Scientist: The site on this bacterial peptidyl-prolyl cis-trans isomerase mixes greasy side chains with polar groups and exposed backbone. How does a nanobody cover the first while giving the others hydrogen-bonding partners?
The target sequence is MSIVNANSVISIHYTLRNEEGETLDSSEGQQPLNYLHGAGNIIPGLENALAGLNTGDSFSVTVQPEQGYGELNPDMIQKVPRSAFEGFEGELVAGMPLTASGANGETMNVTIIEVDDEHVTVNGNHPLAGMVLCFSGTVEAVREATSEELEHGHAH
The starting binder is EVQLVESGGGLVQPGGSLRLSCAASGRTISGYDMGWFRQAPGQEREFVALIESIFGSTDYSDSAKGRFTISRDNAKNTVYLQMNSLKPEDTGVYFCAAKRPIMLEFTYWGQGTQVTVSS

Here is the predicted structure of the unmutated complex.
Amino acid sequence: MSIVNANSVISIHYTLRNEEGETLDSSEGQQPLNYLHGAGNIIPGLENALAGLNTGDSFSVTVQPEQGYGELNPDMIQKVPRSAFEGFEGELVAGMPLTASGANGETMNVTIIEVDDEHVTVNGNHPLAGMVLCFSGTVEAVREATSEELEHGHAH
Amino acid sequence: EVQLVESGGGLVQPGGSLRLSCAASGRTISGYDMGWFRQAPGQEREFVALIESIFGSTDYSDSAKGRFTISRDNAKNTVYLQMNSLKPEDTGVYFCAAKRPIMLEFTYWGQGTQVTVSS
């Protein structure tokens, strides 16, 4: 079997980049990623793009946020005073993960998306939410899933 | 393949602390999202904490926020869960889990370590 379809276990090598071309994740130098196709086990934009490919095919696919890690939830984006980050050593820069203390003494983990002289805009969404994802890679293998894999809903 | 072995569980009084360790083998965990889950008897396994590989972002369940801290040491191929201010409700088997970022569910699981919080 050589065609990517439902009830197949697929092996891929891939590299994930952001729109600027920065590598975010890659299987290169490691074993391929295996997944059960059609079971919703990988992000939907990639799964959909791989459907119908053959073993040995290369792919290059751009995944919009709604087919990746989702669109940003604006309720989880907040503009806070720089004073909320007192005691932080070093420069506050966009993309940086931080722990912030709220007014109630609670701690939370956020990612910085913008910094200006008075405020820091922080994001409590999944770090990849709202991001366009650029995948490239190769279908390394396609095999029929076993009955056990189909019953369990994932590759072994 | 990633193999995960948890340790550090035990019996502790309410208000006490424990540090769980999850030693990974077979692969370096640097490219993996790592998580902790727990399961009390008769209950479904529940999420506790996550540390993502791409940006190092962390996430916690409501019950863990402010008390638990997940961290990783890629040089030791180990992930940790520091648990402070423990309560009887935290009793259960704690499992370490791993996945590649593009996977929507965790694919590798440890066998678990028991945490018991009681006087």

Colleague: It reaches in with CDR3, residues 100 to 104, while CDR2 lies against target Pro127 and Leu128. Numbering is sequential along each chain, not an antibody scheme. Every structure and outcome here is computed, with no experimental confirmation.

Scientist: With the starting binder as the reference, how does p.Tyr32Phe with p.Ile102Glu look for binding?

Colleague: Very poor; predicted binding deteriorates sharply, and no reliable pose emerges. Tyr32 in CDR1 only grazes target Gln30, whereas Ile102 nestles against target Tyr14, Leu33 and Phe135. Burying a carboxylate there is probably costly, though the mutations aren't separated.

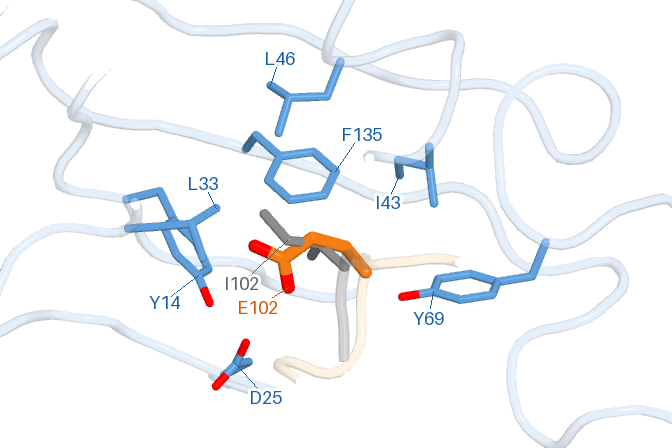
p.Ile102Glu overlaid on the earlier pose near Tyr14, Leu33 and Phe135, with the old side chain gray, the new one orange and target residues blue. Dashes in these pictures mark polar contacts in a single prediction; the text goes by what most predictions agree on, which may be fewer bonds.

Scientist: Does p.Ile102Gly render the binder less effective?

Colleague: Yes, far less in the prediction, again without a trustworthy pose. Glycine presumably leaves that hydrophobic pocket empty and loosens the backbone that hydrogen-bonds to target Ile43.

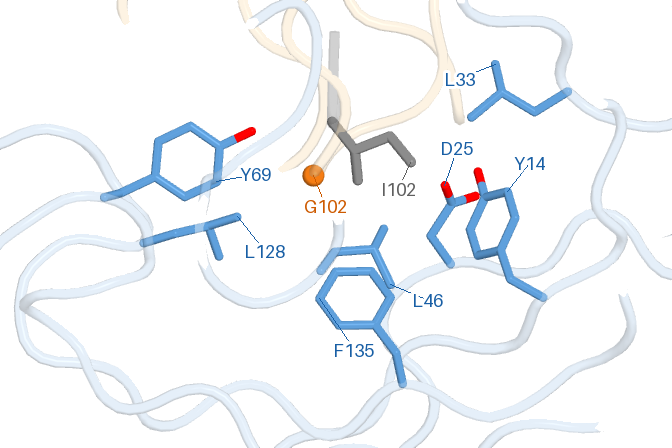
p.Ile102Gly near target Tyr14, Leu33 and Phe135.

Scientist: Does p.Phe55Leu with p.Ile102Met reduce binding?

Colleague: Yes, predicted binding falls. Met102 keeps isoleucine's contacts, but Leu55 in CDR2 no longer reaches target Met131, and binder Glu52 slips off target Pro127. Either reduced coverage or methionine's flexibility could be responsible.

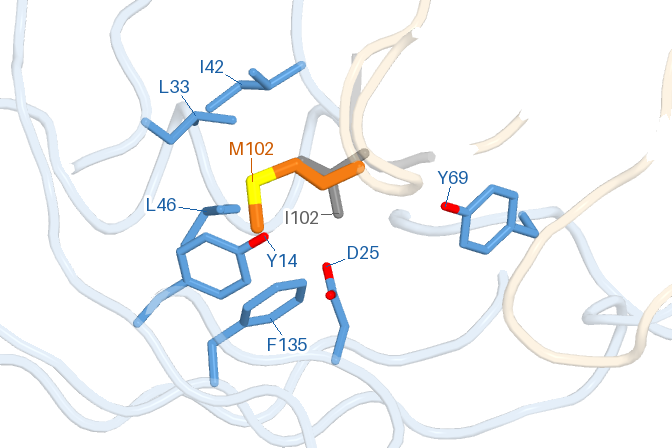
p.Ile102Met near target Tyr14, Leu33 and Phe135.

Scientist: If the binder carried p.Phe55Tyr and p.Arg100Leu, would binding get stronger?

Colleague: No, it is predicted to weaken greatly. Arg100 forms a salt bridge with target Asp25 and hydrogen-bonds to Tyr14, Gln30 and the Ser26 backbone; leucine retains only the contact with target Leu33. That seems the likelier cause, but Tyr55 also loses target Met131.

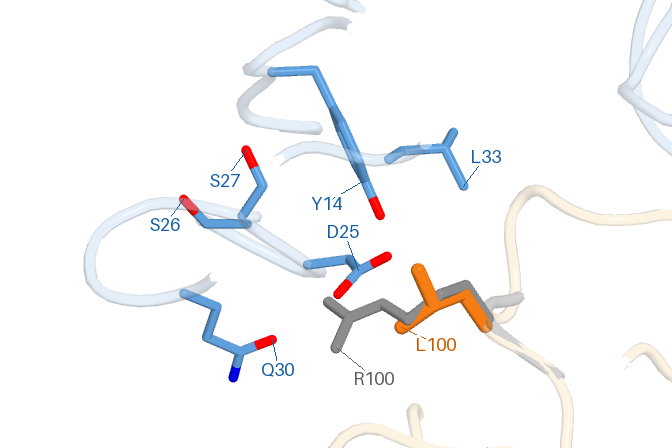
p.Arg100Leu near target Asp25, Ser26, Gln30 and Leu33.

Scientist: Is p.Gly31Ser with p.Ile102Val a gain or a loss?

Colleague: A predicted gain, and it becomes the reference. In CDR1, Gly31 only brushes target Asp25, while serine hydrogen-bonds to target Gln30. Val102, still branched and hydrophobic, trades contact with target Tyr14 for Ile43 and keeps Leu33 and Phe135. Either mutation could be helping.

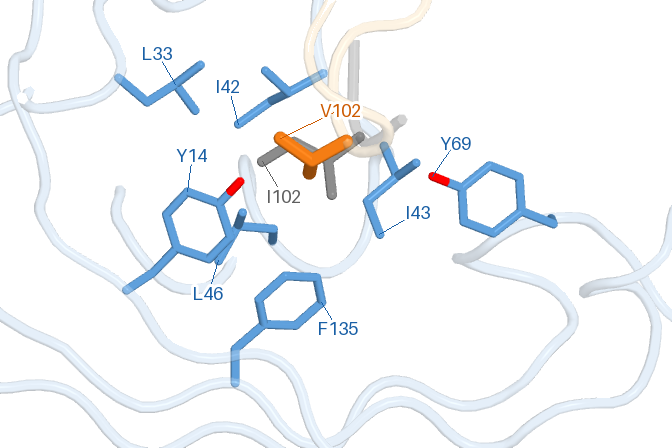
p.Ile102Val near target Leu33, Ile43 and Phe135.

Scientist: How does p.Thr58Arg look?

Colleague: Unremarkable, with predicted binding about unchanged, so the reference stays. This CDR2 position goes from skimming target Asn109 to a backbone hydrogen bond with it, which makes no direct use of arginine's charge.

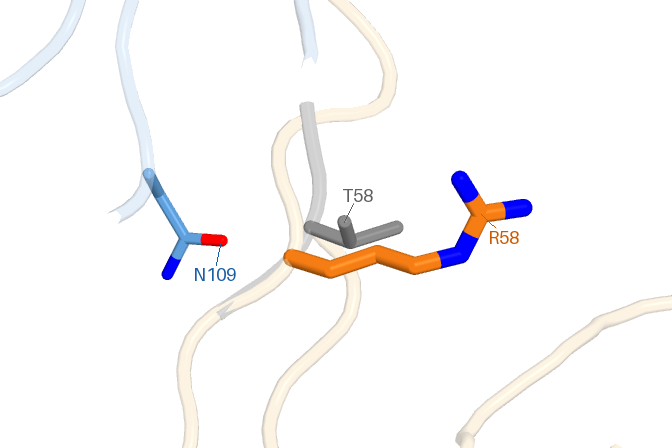
p.Thr58Arg beside target Asn109.

Scientist: Does p.Val102Arg make the binder less effective?

Colleague: Yes, drastically so in the model, which finds no dependable pose. A long, charged side chain probably cannot settle where valine meets target Leu33, Ile43 and Phe135.

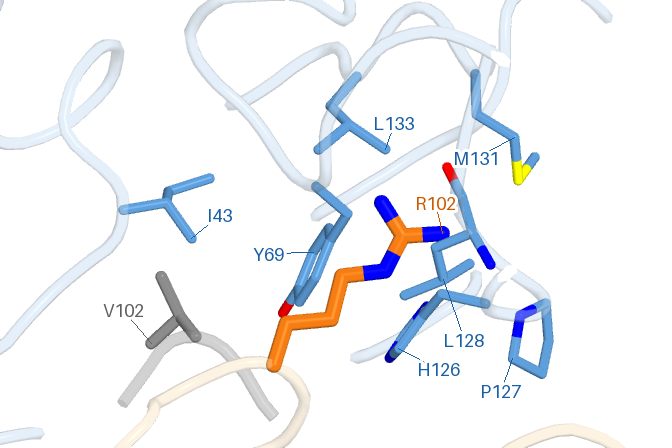
p.Val102Arg overlaid on the earlier pose near target Ile43, Tyr69 and Leu128.

Scientist: Does p.Leu104Tyr reduce binding?

Colleague: Yes, predicted binding drops steeply. Leu104 rests against target Asn41, Ile42 and Ile43. Tyrosine keeps the backbone hydrogen bond to Asn41 but stops packing against it, reaching target Pro44 and hydrogen-bonding to the Gly68 backbone. The ring may fit poorly despite those additions.

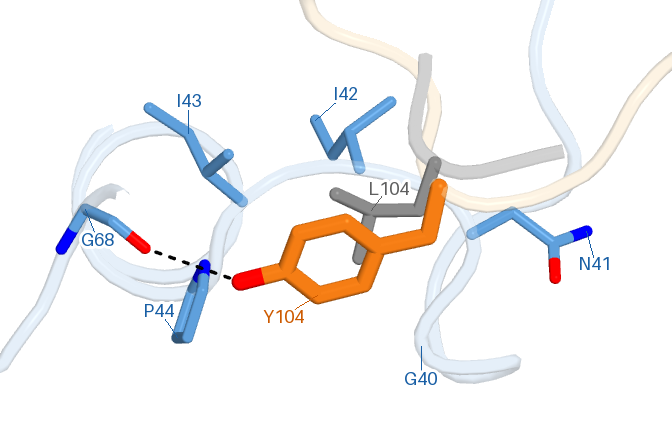
p.Leu104Tyr near target Asn41, Pro44 and Gly68.

Scientist: Would p.Leu104Phe strengthen binding?

Colleague: No, the model weakens it, though less than with tyrosine. Phenylalanine likewise swaps packing against target Asn41 for Pro44. I infer that leucine's shape suits this loop better than a ring, and that the hydroxyl adds a further cost.

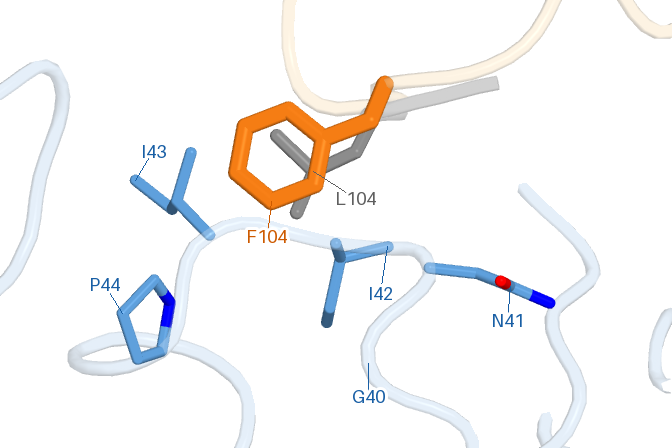
p.Leu104Phe near target Asn41, Ile43 and Pro44.

Scientist: Is p.Glu52Arg with p.Thr58Ile a gain or a loss?

Colleague: A gain, as modelled, and both enter the reference. Position 52 exchanges a hydrogen bond to target His126 for contact with Pro127, while Ile58 meets target Pro97. Binder Phe55 also reaches target Leu24, and hydrogen bonds shift around target Asn109. Better nonpolar coverage by CDR2 may explain it, but neither mutation is isolated.

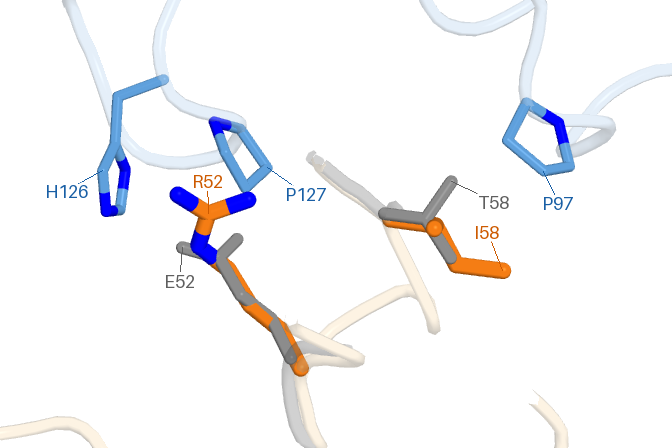
p.Glu52Arg and p.Thr58Ile near target Pro97, His126 and Pro127.

Scientist: How does p.Arg100Tyr look?

Colleague: Poor; predicted binding deteriorates. Tyrosine lies against target Tyr14, Ser27 and Leu33 and hydrogen-bonds to the Gln31 backbone. That apparently cannot replace arginine's salt bridge to target Asp25 and its hydrogen bonds to Ser26 and Gln30.

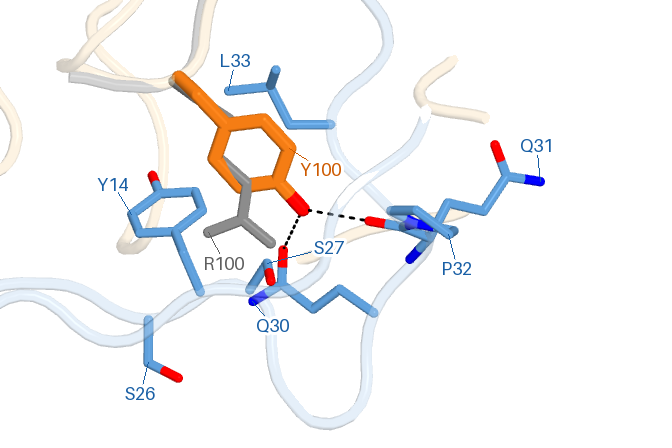
p.Arg100Tyr near target Tyr14, Ser27, Gln31 and Leu33.

Scientist: Does p.Ile58Met with p.Asp59Tyr leave the binder less effective?

Colleague: Yes, much less by the prediction. Met58 still touches target Pro97, and Tyr59 keeps target Asn109 while adding Pro127. Binder framework residue Lys65 loses a hydrogen bond to target Thr107, but others form elsewhere, so the contacts don't explain so large a fall.

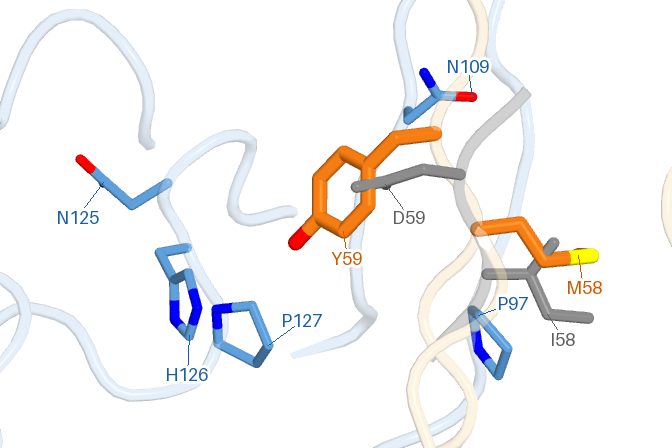
p.Ile58Met and p.Asp59Tyr near target Pro97, Asn109 and Pro127.

Scientist: Does p.Ser31Lys with p.Arg100Tyr reduce binding?

Colleague: Yes, in the model. Lys31 leans on target Gln30 without serine's hydrogen bond, and Tyr100 again forfeits the salt bridge to target Asp25. Tyrosine alone is already unfavorable, so lysine's share is unclear.

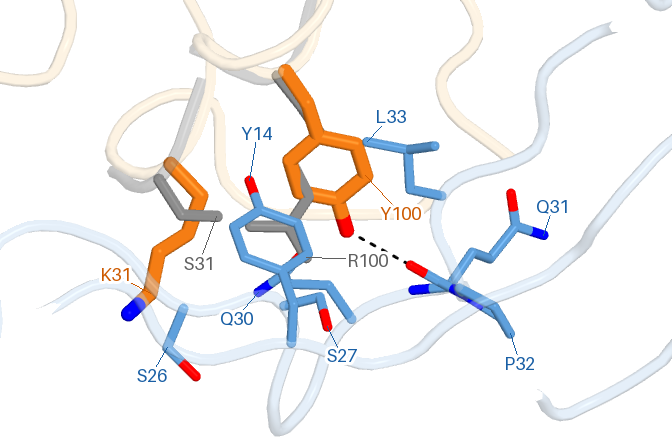
p.Ser31Lys and p.Arg100Tyr near target Gln30, Gln31 and Leu33.

Scientist: If the binder carried p.Arg27Ile, would binding get stronger?

Colleague: Yes, it is predicted to, and this variant becomes the reference. Arg27 in CDR1 lies against target Gln30 and Gln31, whereas isoleucine scarcely reaches Gln31. Binder Tyr60 and Lys65 lose hydrogen bonds too, so the contacts don't account for the gain.

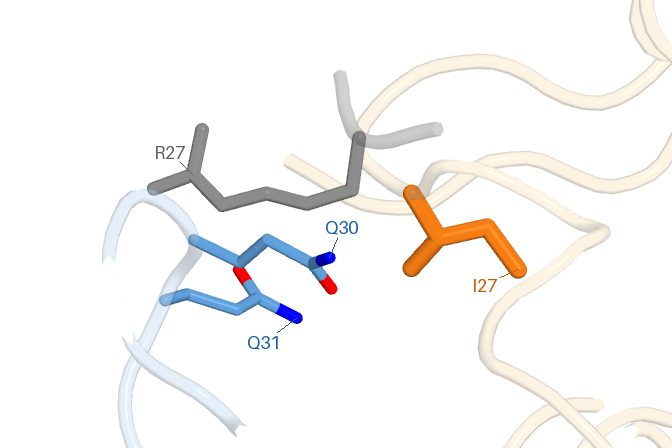
p.Arg27Ile near target Gln30 and Gln31.

Scientist: Is p.Asp59Leu with p.Val102Trp a gain or a loss?

Colleague: A large predicted loss. Leu59 keeps the contact with target Asn109. Trp102 reaches further, to target Leu16 and Leu46, and hydrogen-bonds to Tyr14 and Asp25, but loses the backbone pairing with Ile43. Binder Ile54 and Phe55 also leave target Leu24. Tryptophan's bulk may displace the loops, though the other mutation could contribute.

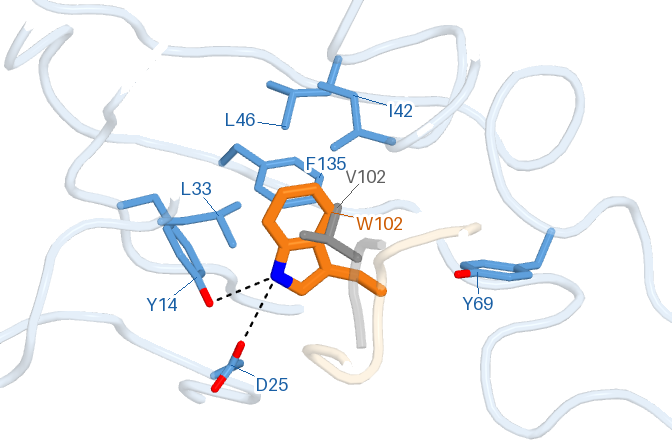
p.Val102Trp near target Tyr14, Asp25, Leu46 and Phe135.

Scientist: How does p.Asp59His with p.Glu105Tyr look?

Colleague: Unfavorable; computed binding declines. His59 still meets target Asn109. Glu105 in CDR3 hardly contacts target Asn41, while tyrosine hydrogen-bonds to it and touches target His154. Those added contacts don't explain a decline, though the binder does shed negative charge at both positions.

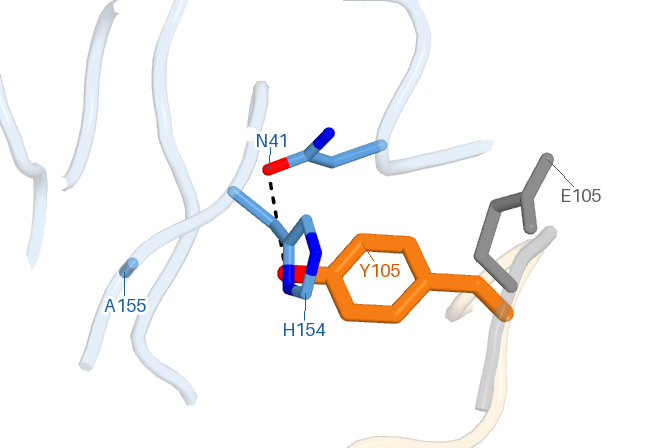
p.Glu105Tyr near target Asn41 and His154.

Scientist: Does p.Gly56Ile with p.Leu104Phe render the binder less effective?

Colleague: Yes, according to the prediction. Position 56 in CDR2 stays marginal, skirting target Pro97 and now Gly95, while binder Phe55 loses target Leu24. Phe104 adds target Pro44 and this time keeps its packing against Asn41. Lost Asn41 contact therefore cannot be the general explanation, and the isoleucine's part is unresolved.

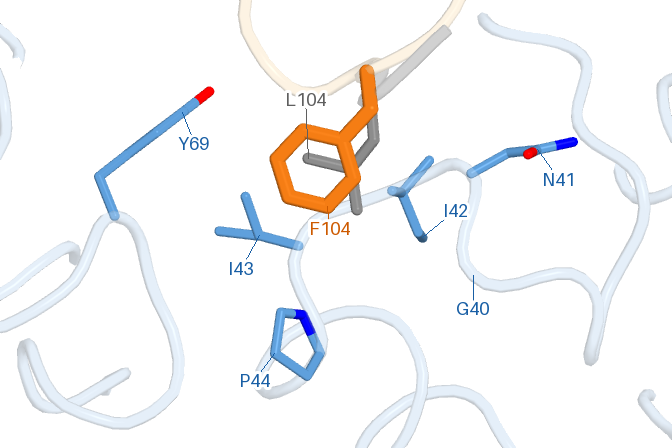
p.Leu104Phe near target Asn41, Ile42, Ile43 and Pro44.

Scientist: Which design comes out best overall?

Colleague: The one carrying p.Arg27Ile, p.Gly31Ser, p.Glu52Arg, p.Thr58Ile and p.Ile102Val. Its predicted binding is far better than the start's, with a confidently modelled interface.
Its sequence is EVQLVESGGGLVQPGGSLRLSCAASGITISSYDMGWFRQAPGQEREFVALIRSIFGSIDYSDSAKGRFTISRDNAKNTVYLQMNSLKPEDTGVYFCAAKRPVMLEFTYWGQGTQVTVSS

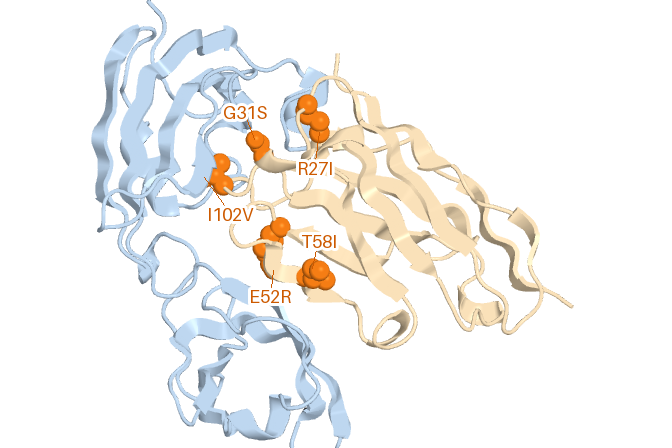
The final complex, with the target pale blue, the binder pale orange and side chains that differ from the start as orange spheres.

Scientist: So what does this target want from a binder?

Colleague: The predictions favor a closely fitted CDR3. That means arginine at 100 to pair with target Asp25, a compact branched hydrophobe at 102 against target Leu33, Ile43 and Phe135, and leucine at 104. The backbones of 102 and 104 hydrogen-bond to those of target Ile43 and Asn41. Binder Pro101 and Met103 complete this core, though their alternatives are untested.

Around it, they favor hydrophobic Ile54 and Phe55 over target Leu24 and Leu128, and Ser31 hydrogen-bonding to target Gln30. Ser31, Val102, Arg52 and Ile58 each help only as part of a pair, as far as these variants show, while Ile27 helps alone for unclear reasons.

They disfavor charge or glycine at 102, probably tryptophan too, rings at 104 and losing Arg100. Every variant replacing Asp59 also fares worse, though always alongside another mutation. Extra contacts alone don't bring better predicted binding, especially when they cost the salt bridge or the backbone pairing.